# Shaping a helical minibinder against a fatty acid-binding protein

The target was fatty acid-binding protein 1-like isoform X1 from Lineus longissimus, possibly a single domain of it.

Target sequence: MIMSLDQVVGSWEYDTSENVEEYMDDLGLSDEMKEKARQSQPRYEIEHDGTTWTFRAIMGDFKRETKFKLGEAFQTSTIDGREVTSTVRQDGNKLVEEQAHPAFNSTITRWVEGDNLMMTITAKSVMCKVKYRKTD

Starting binder: NKNEAFEDFIKFLQEQMKKIRKKAESGDPETKEKYIEKLLKLTVLFFVFGLDPADFFRDEYKKILKALQ

The binder had 69 residues in three helices. Helix 1 lay along the target's L29, M33, K36 and M59. Helix 2 reached among hydrophobic side chains, including the target's V20, M24, I121 and V130, while helix 3 touched the target's F62, R64 and F104.

All structures and changes in binding described here were computed, not measured. Each variant carried several replacements in the parent, the best design so far, and displaced it only by ranking higher.

## 1. D8E and F47V

Binder D8 formed a salt bridge with target K36, and F47 lay against target H101 and I121. Benchmarked against the parent, the variant ranked about equally for predicted binding. E8 kept the bridge but approached the like-charged target E32. V47 met target I108, M119 and I121, with a backbone hydrogen bond to Y44, which may have compensated for the missing ring.

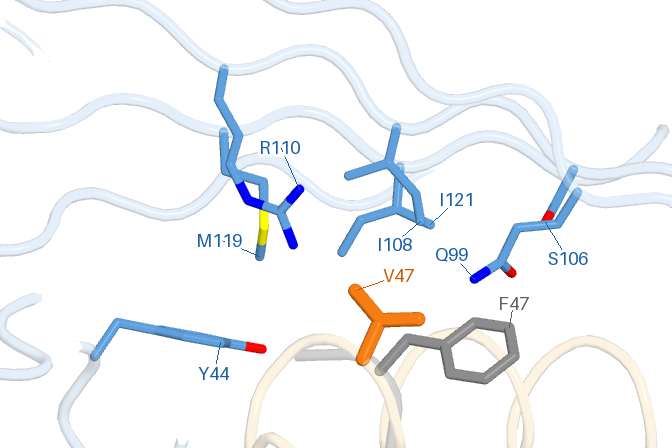
F47V near target Y44, I108, M119 and I121, with the old side chain gray, the new one orange and target residues blue. Dashes in these pictures mark polar contacts in a single prediction; the text counts only contacts that most of the models share.

## 2. A5V and F49V

Binder A5 touched target K36 and Q39, while F49 sat among target Y14, M24, P42 and M59. One would expect this variant to bind far more weakly than the parent. V5 traded target Q39 for S40, and V49 retained only P42 and M59. Valine probably underfilled the pocket, although A5V may have contributed.

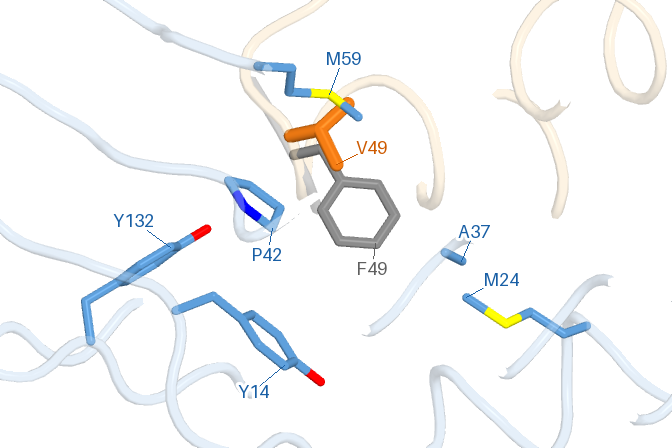
F49V among target Y14, M24, P42 and M59.

## 3. K41R and A54S

Binder K41 rested on target Y23 and V126 and paired with D26; A54 had no lasting contact. With these replacements, predicted binding became neither tighter nor weaker. R41 kept target Y23 and the salt bridge, and S54 merely grazed target S77. Either positive side chain apparently suited this site.

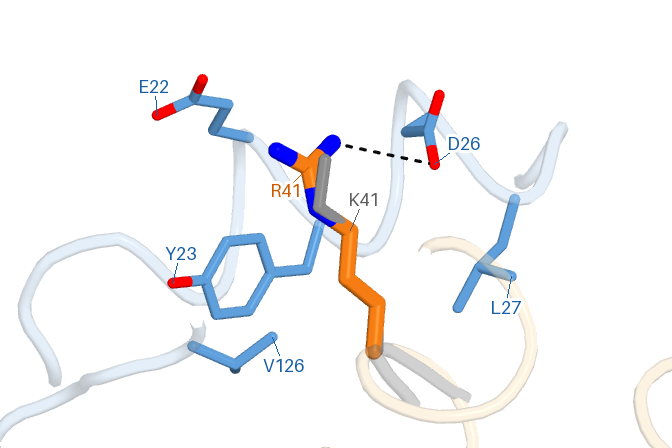
K41R beside target Y23, D26 and V126.

## 4. L42I, G50R and D55E

Binder L42 touched target L27, loop residue G50 skirted target Y44, A57 and R64, and D55 contacted target F62 and paired with R64. The variant's predicted affinity sank below the parent's. I42 kept its contact, but E55 lost its partners. R50 pressed against target P42, Y44 and A57 and hydrogen-bonded to Y132. The pose shifted, suggesting that arginine could not fit without moving the binder.

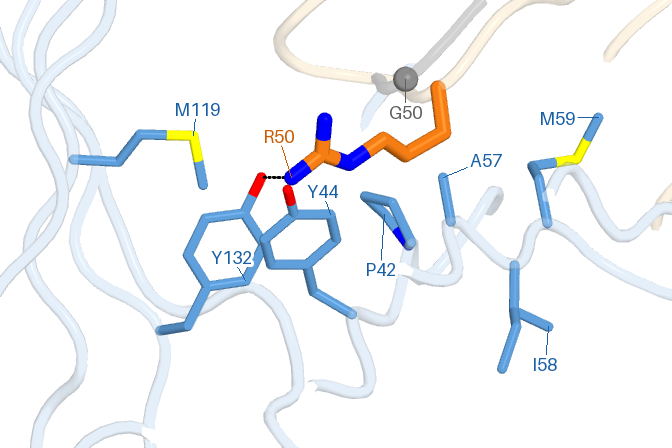
G50R near target P42, Y44, A57 and Y132, with the old binder laid onto the new pose.

## 5. F49L, A54L and L65V

Binder F49 occupied the pocket by target M24 and M59, A54 was free, and L65 touched target P102. Against the parent, this variant ranked lower for predicted binding. L49 held only target P42, L54 reached V84, and V65 loosened from P102. Like valine, leucine seemed a poor substitute for the ring at 49.

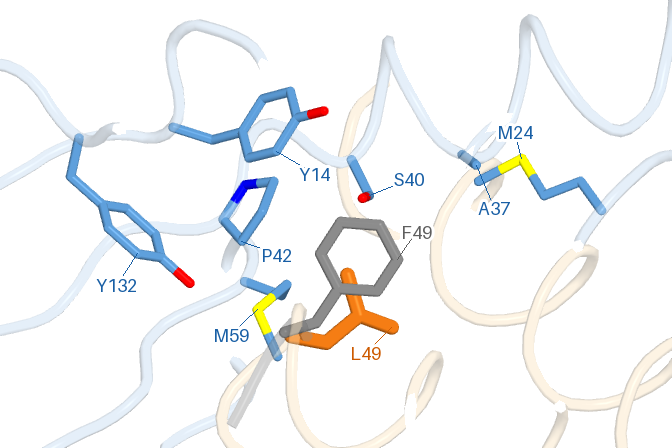
F49L among target Y14, M24, P42 and M59.

## 6. F6P and I20L

Binder F6 lay on target M59 and F62, while I20 brushed target L27. Much weaker binding than the parent's would be expected here. L20 remained marginal. P6 touched target S40 and M59 but not F62, and binder K2 and N3 lost contacts. Proline, lacking a backbone NH, plausibly disturbed helix 1 besides removing an aromatic contact.

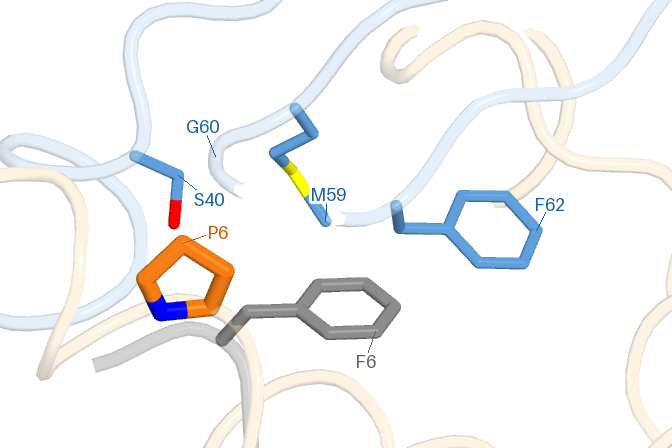
F6P near target S40, M59 and F62.

## 7. K38Y and G50V

Binder K38 formed a salt bridge and a hydrogen bond with target D26, and G50 lay near target Y44 and A57. Once both were replaced, the design became a weaker binder in the model. Y38 settled on target L27, while V50 found no stable partner. The lost charge pair or a branched residue straining the loop could have been responsible.

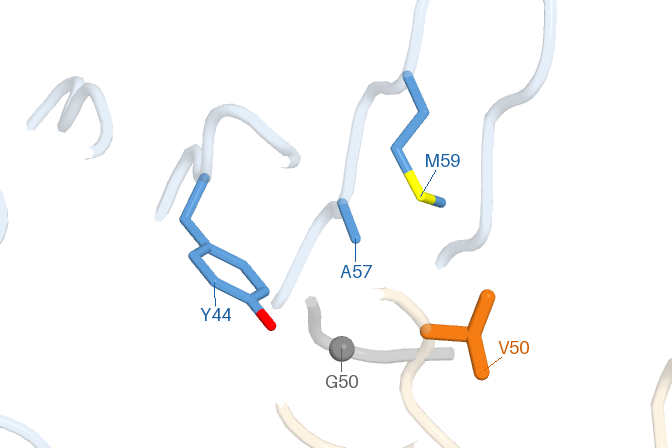
G50V near target Y44, A57 and M59.

## 8. E37K, K38E and F49Y

Binder E37 grazed target S125, K38 paired with target D26, and F49 filled its hydrophobic pocket. Predicted affinity stayed about level with the parent's. K37 remained peripheral, and E38 lay on target L27, so the bridge from 38 appeared dispensable. Y49 kept target M24 and hydrogen-bonded to Q41 and the A37 backbone, suggesting that the pocket accepted another aromatic ring.

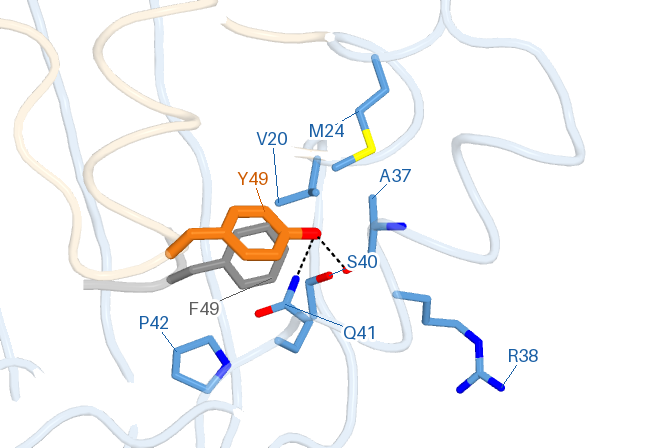
F49Y among target M24, A37, S40 and Q41.

## 9. F12L, K38L and F56L

Binder F12 covered target G28, L29 and M33, K38 engaged target D26, and F56 touched target F62. This variant ranked below the parent for predicted binding. L12 kept only target M33, L38 lay on L27, and L56 lost touch with F62. The smaller side chains covered less surface, but no single replacement could be blamed.

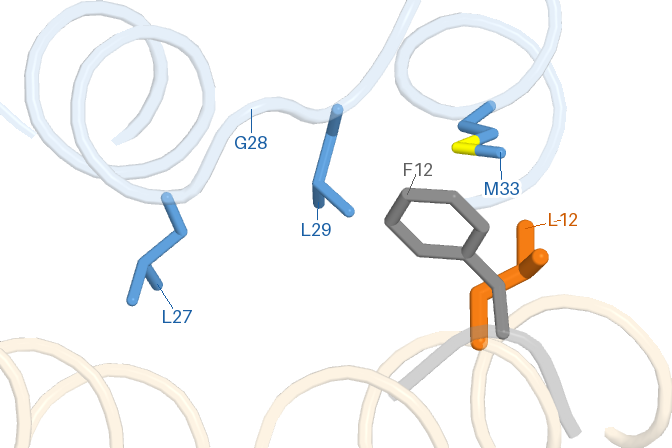
F12L beside target G28, L29 and M33.

## 10. K2S and Y61Q

Binder K2 rested on target S40 and G60, whereas Y61 scarcely reached target H101. One would expect this variant to hold the target far less tightly than the parent. S2 and Q61 made only glancing contacts. Serine may have been too short to secure the start of helix 1, or Y61 may have supported the binder's own fold.

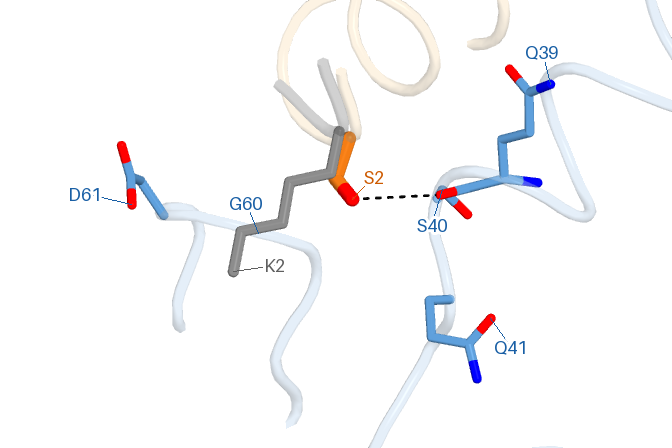
K2S near target Q39, S40 and G60.

## 11. K38W, G50L and K62N

Binder K38 paired with target D26, G50 skirted target Y44 and A57, and K62 brushed target D80. With all three replaced, modelled binding became much weaker. W38 lay on target L27, L50 met P42, Y44 and A57, and N62 stayed peripheral. Every variant replacing G50 had now fallen behind, suggesting that the loop needed glycine's small size or flexibility.

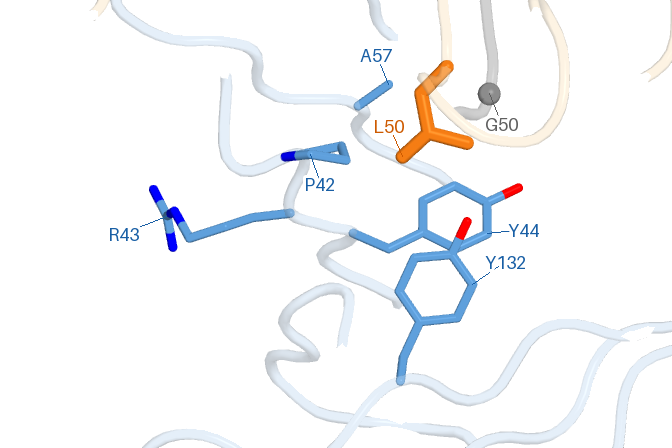
G50L against target P42, Y44 and A57.

## 12. E37S and L45V

Binder E37 lay at the edge of target S125, and L45 touched target M24. The variant's predicted affinity roughly matched the parent's. S37 had no lasting contact, while V45 met target M24 and L27. In this setting, a smaller hydrophobic residue apparently sufficed.

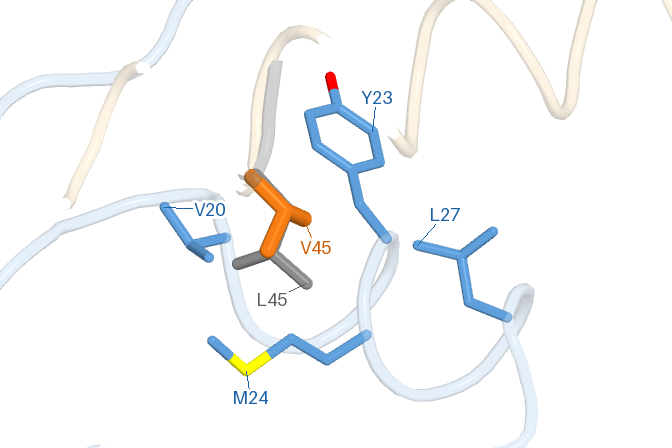
L45V near target V20, Y23, M24 and L27.

## 13. V48L and K62N

Binder V48 nestled against target V20, I121 and V130, its backbone hydrogen-bonded to Y132; K62 brushed target D80. Benchmarked against the parent, the variant ranked far lower for predicted binding. L48 kept its hydrophobic partners, but its backbone bond switched to target Y44, and N62 touched target R82. Leucine may have crowded the site, although K62N was common to this large drop and that of variant 11.

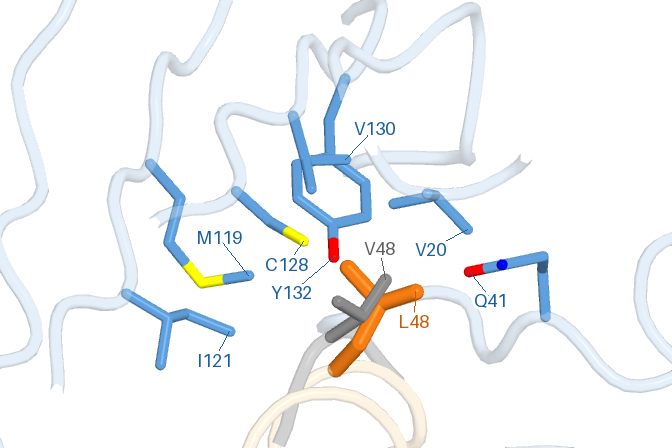
V48L among target V20, I121, V130 and Y132.

## 14. K2R, D8E and F12A

Binder K2 touched target S40 and G60, D8 paired with target K36, and F12 covered target G28, L29 and M33. This variant would be expected to bind more tightly than the parent, and it became the new parent. R2 hydrogen-bonded to target Q41 despite the nearby positive R43, and E8 kept the salt bridge. A12 retained only target M33, while binder Q16 took over G28 and L29. The new hydrogen bond and this repacking may both have helped.

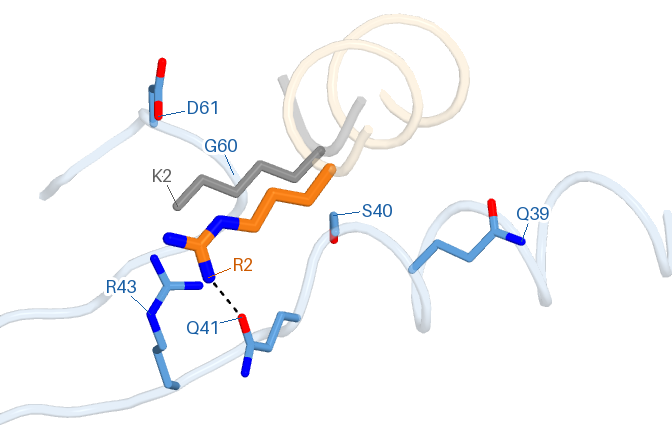
K2R near target S40, Q41 and R43.

## 15. L45V and L51I

In the new parent, L45 contacted target V20, Y23 and M24, and L51 touched target F62. Once both were replaced, predicted binding weakened. V45 kept only target M24, and I51 lost F62. Since L45V had been tolerated earlier, either L51I carried the cost or L45 mattered more in this parent.

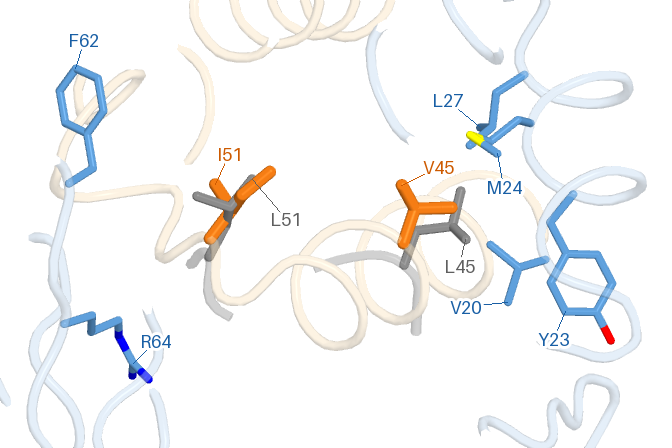
L45V and L51I with target V20, Y23, M24 and F62.

## 16. F47V and K62R

Binder F47 lay against target Q99, H101, I108 and I121, and K62 now formed a salt bridge with target D80. Predicted affinity rose above the parent's, and both replacements were carried forward. V47 kept the backbone bond to target Y44 and met I108, M119 and I121, while R62 only grazed target I79 and D80. Valine may have suited this aliphatic patch, but variant 1 had shown no gain with it, so the benefit could depend on K62R or the changed parent.

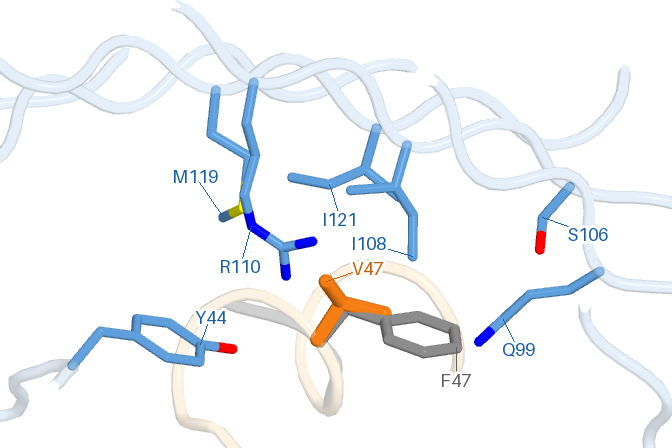
F47V near target Y44, I108, M119 and I121.

## 17. M17F, L40A and L45V

Binder M17 had no lasting target contact, L40 touched target F104, K124 and V126, and L45 spanned target V20, Y23 and M24. The variant ranked far below the parent for predicted binding. F17 stayed clear of the target, A40 reached only target F104 and A123, and V45 only M24. Trimming both leucines probably loosened the packing of helix 2.

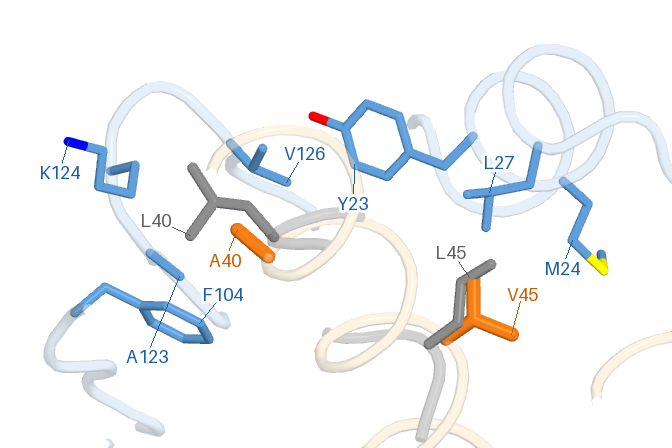
L40A and L45V with target Y23, M24, F104 and V126.

## 18. Q14R, Q16V and F49K

Binder Q14 made no steady contact, Q16 lay on target G28 and L29, and F49 sat among target M24, A37, P42 and M59. One would expect far weaker binding than the parent's. R14 remained free, and V16 moved to target L27. K49 hydrogen-bonded to target A37 and S40 but gave up the ring's packing. Placing a charge in this hydrophobic pocket was probably costly.

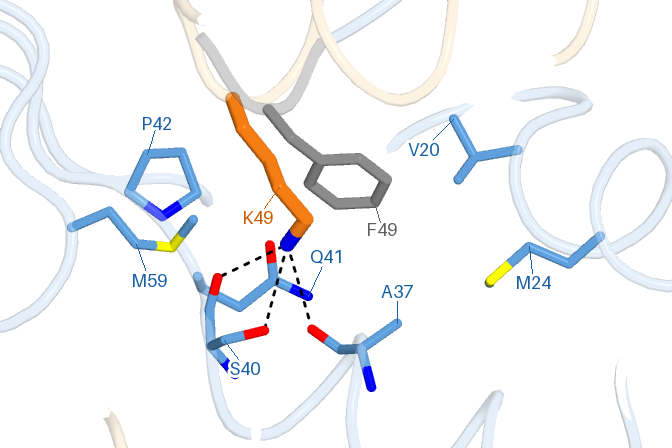
F49K among target M24, A37, S40 and M59.

## 19. V44I and A67L

Binder V44 touched target Y23, I121 and V126, while A67 had no stable partner. With these replacements, the design became a weaker binder in the model. L67 stayed free, and I44 added target M127 and C128, but binder L45 lost target V20 and Y23. The extra bulk may have disturbed its neighbor's fit.

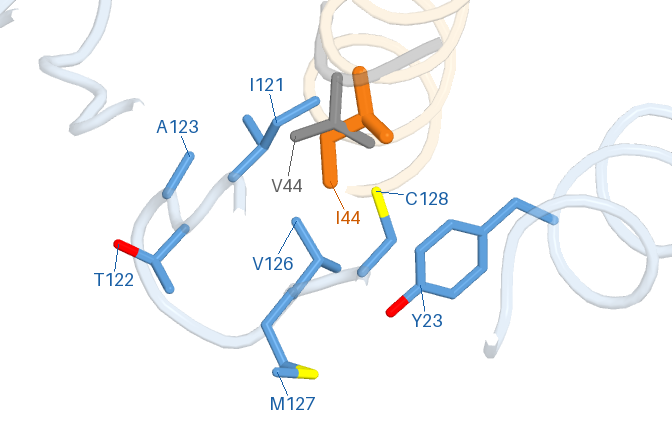
V44I among target Y23, I121, V126 and C128.

## What the target favors

The best design was variant 16, carrying K2R, D8E, F12A, F47V and K62R. It ranked far above the start for predicted binding, with a confidently modelled interface.

Final binder: NRNEAFEEFIKALQEQMKKIRKKAESGDPETKEKYIEKLLKLTVLFVVFGLDPADFFRDEYRKILKALQ

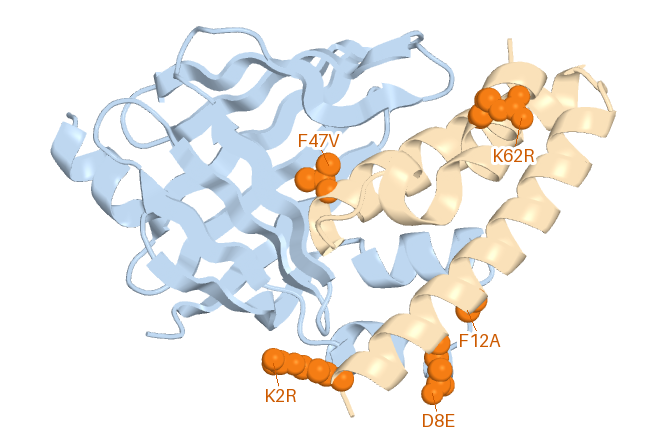
The final complex, with the target pale blue, the binder pale orange and side chains that differ from the start as orange spheres.

Because replacements always came in groups, individual preferences remain inferences. The predictions favor a hydrophobic helix 2 with closely matched side chains: an aromatic ring at binder position 49 by target M24 and M59, valine at 44 and 48, leucine at 40 and preferably 45, and valine or phenylalanine at 47. They favor glycine at 50, and keeping binder F6, L51, D55 and F56 around target F62.

At the rim, the predictions favor long, positive side chains at binder positions 2 and 62, a positive residue at 41 for target D26, and an acid at 8 for target K36. Position 12 can be as small as alanine. They disfavor proline in helix 1, aliphatic or charged residues at 49, added bulk at 44, 48 or 50, and asparagine at 62.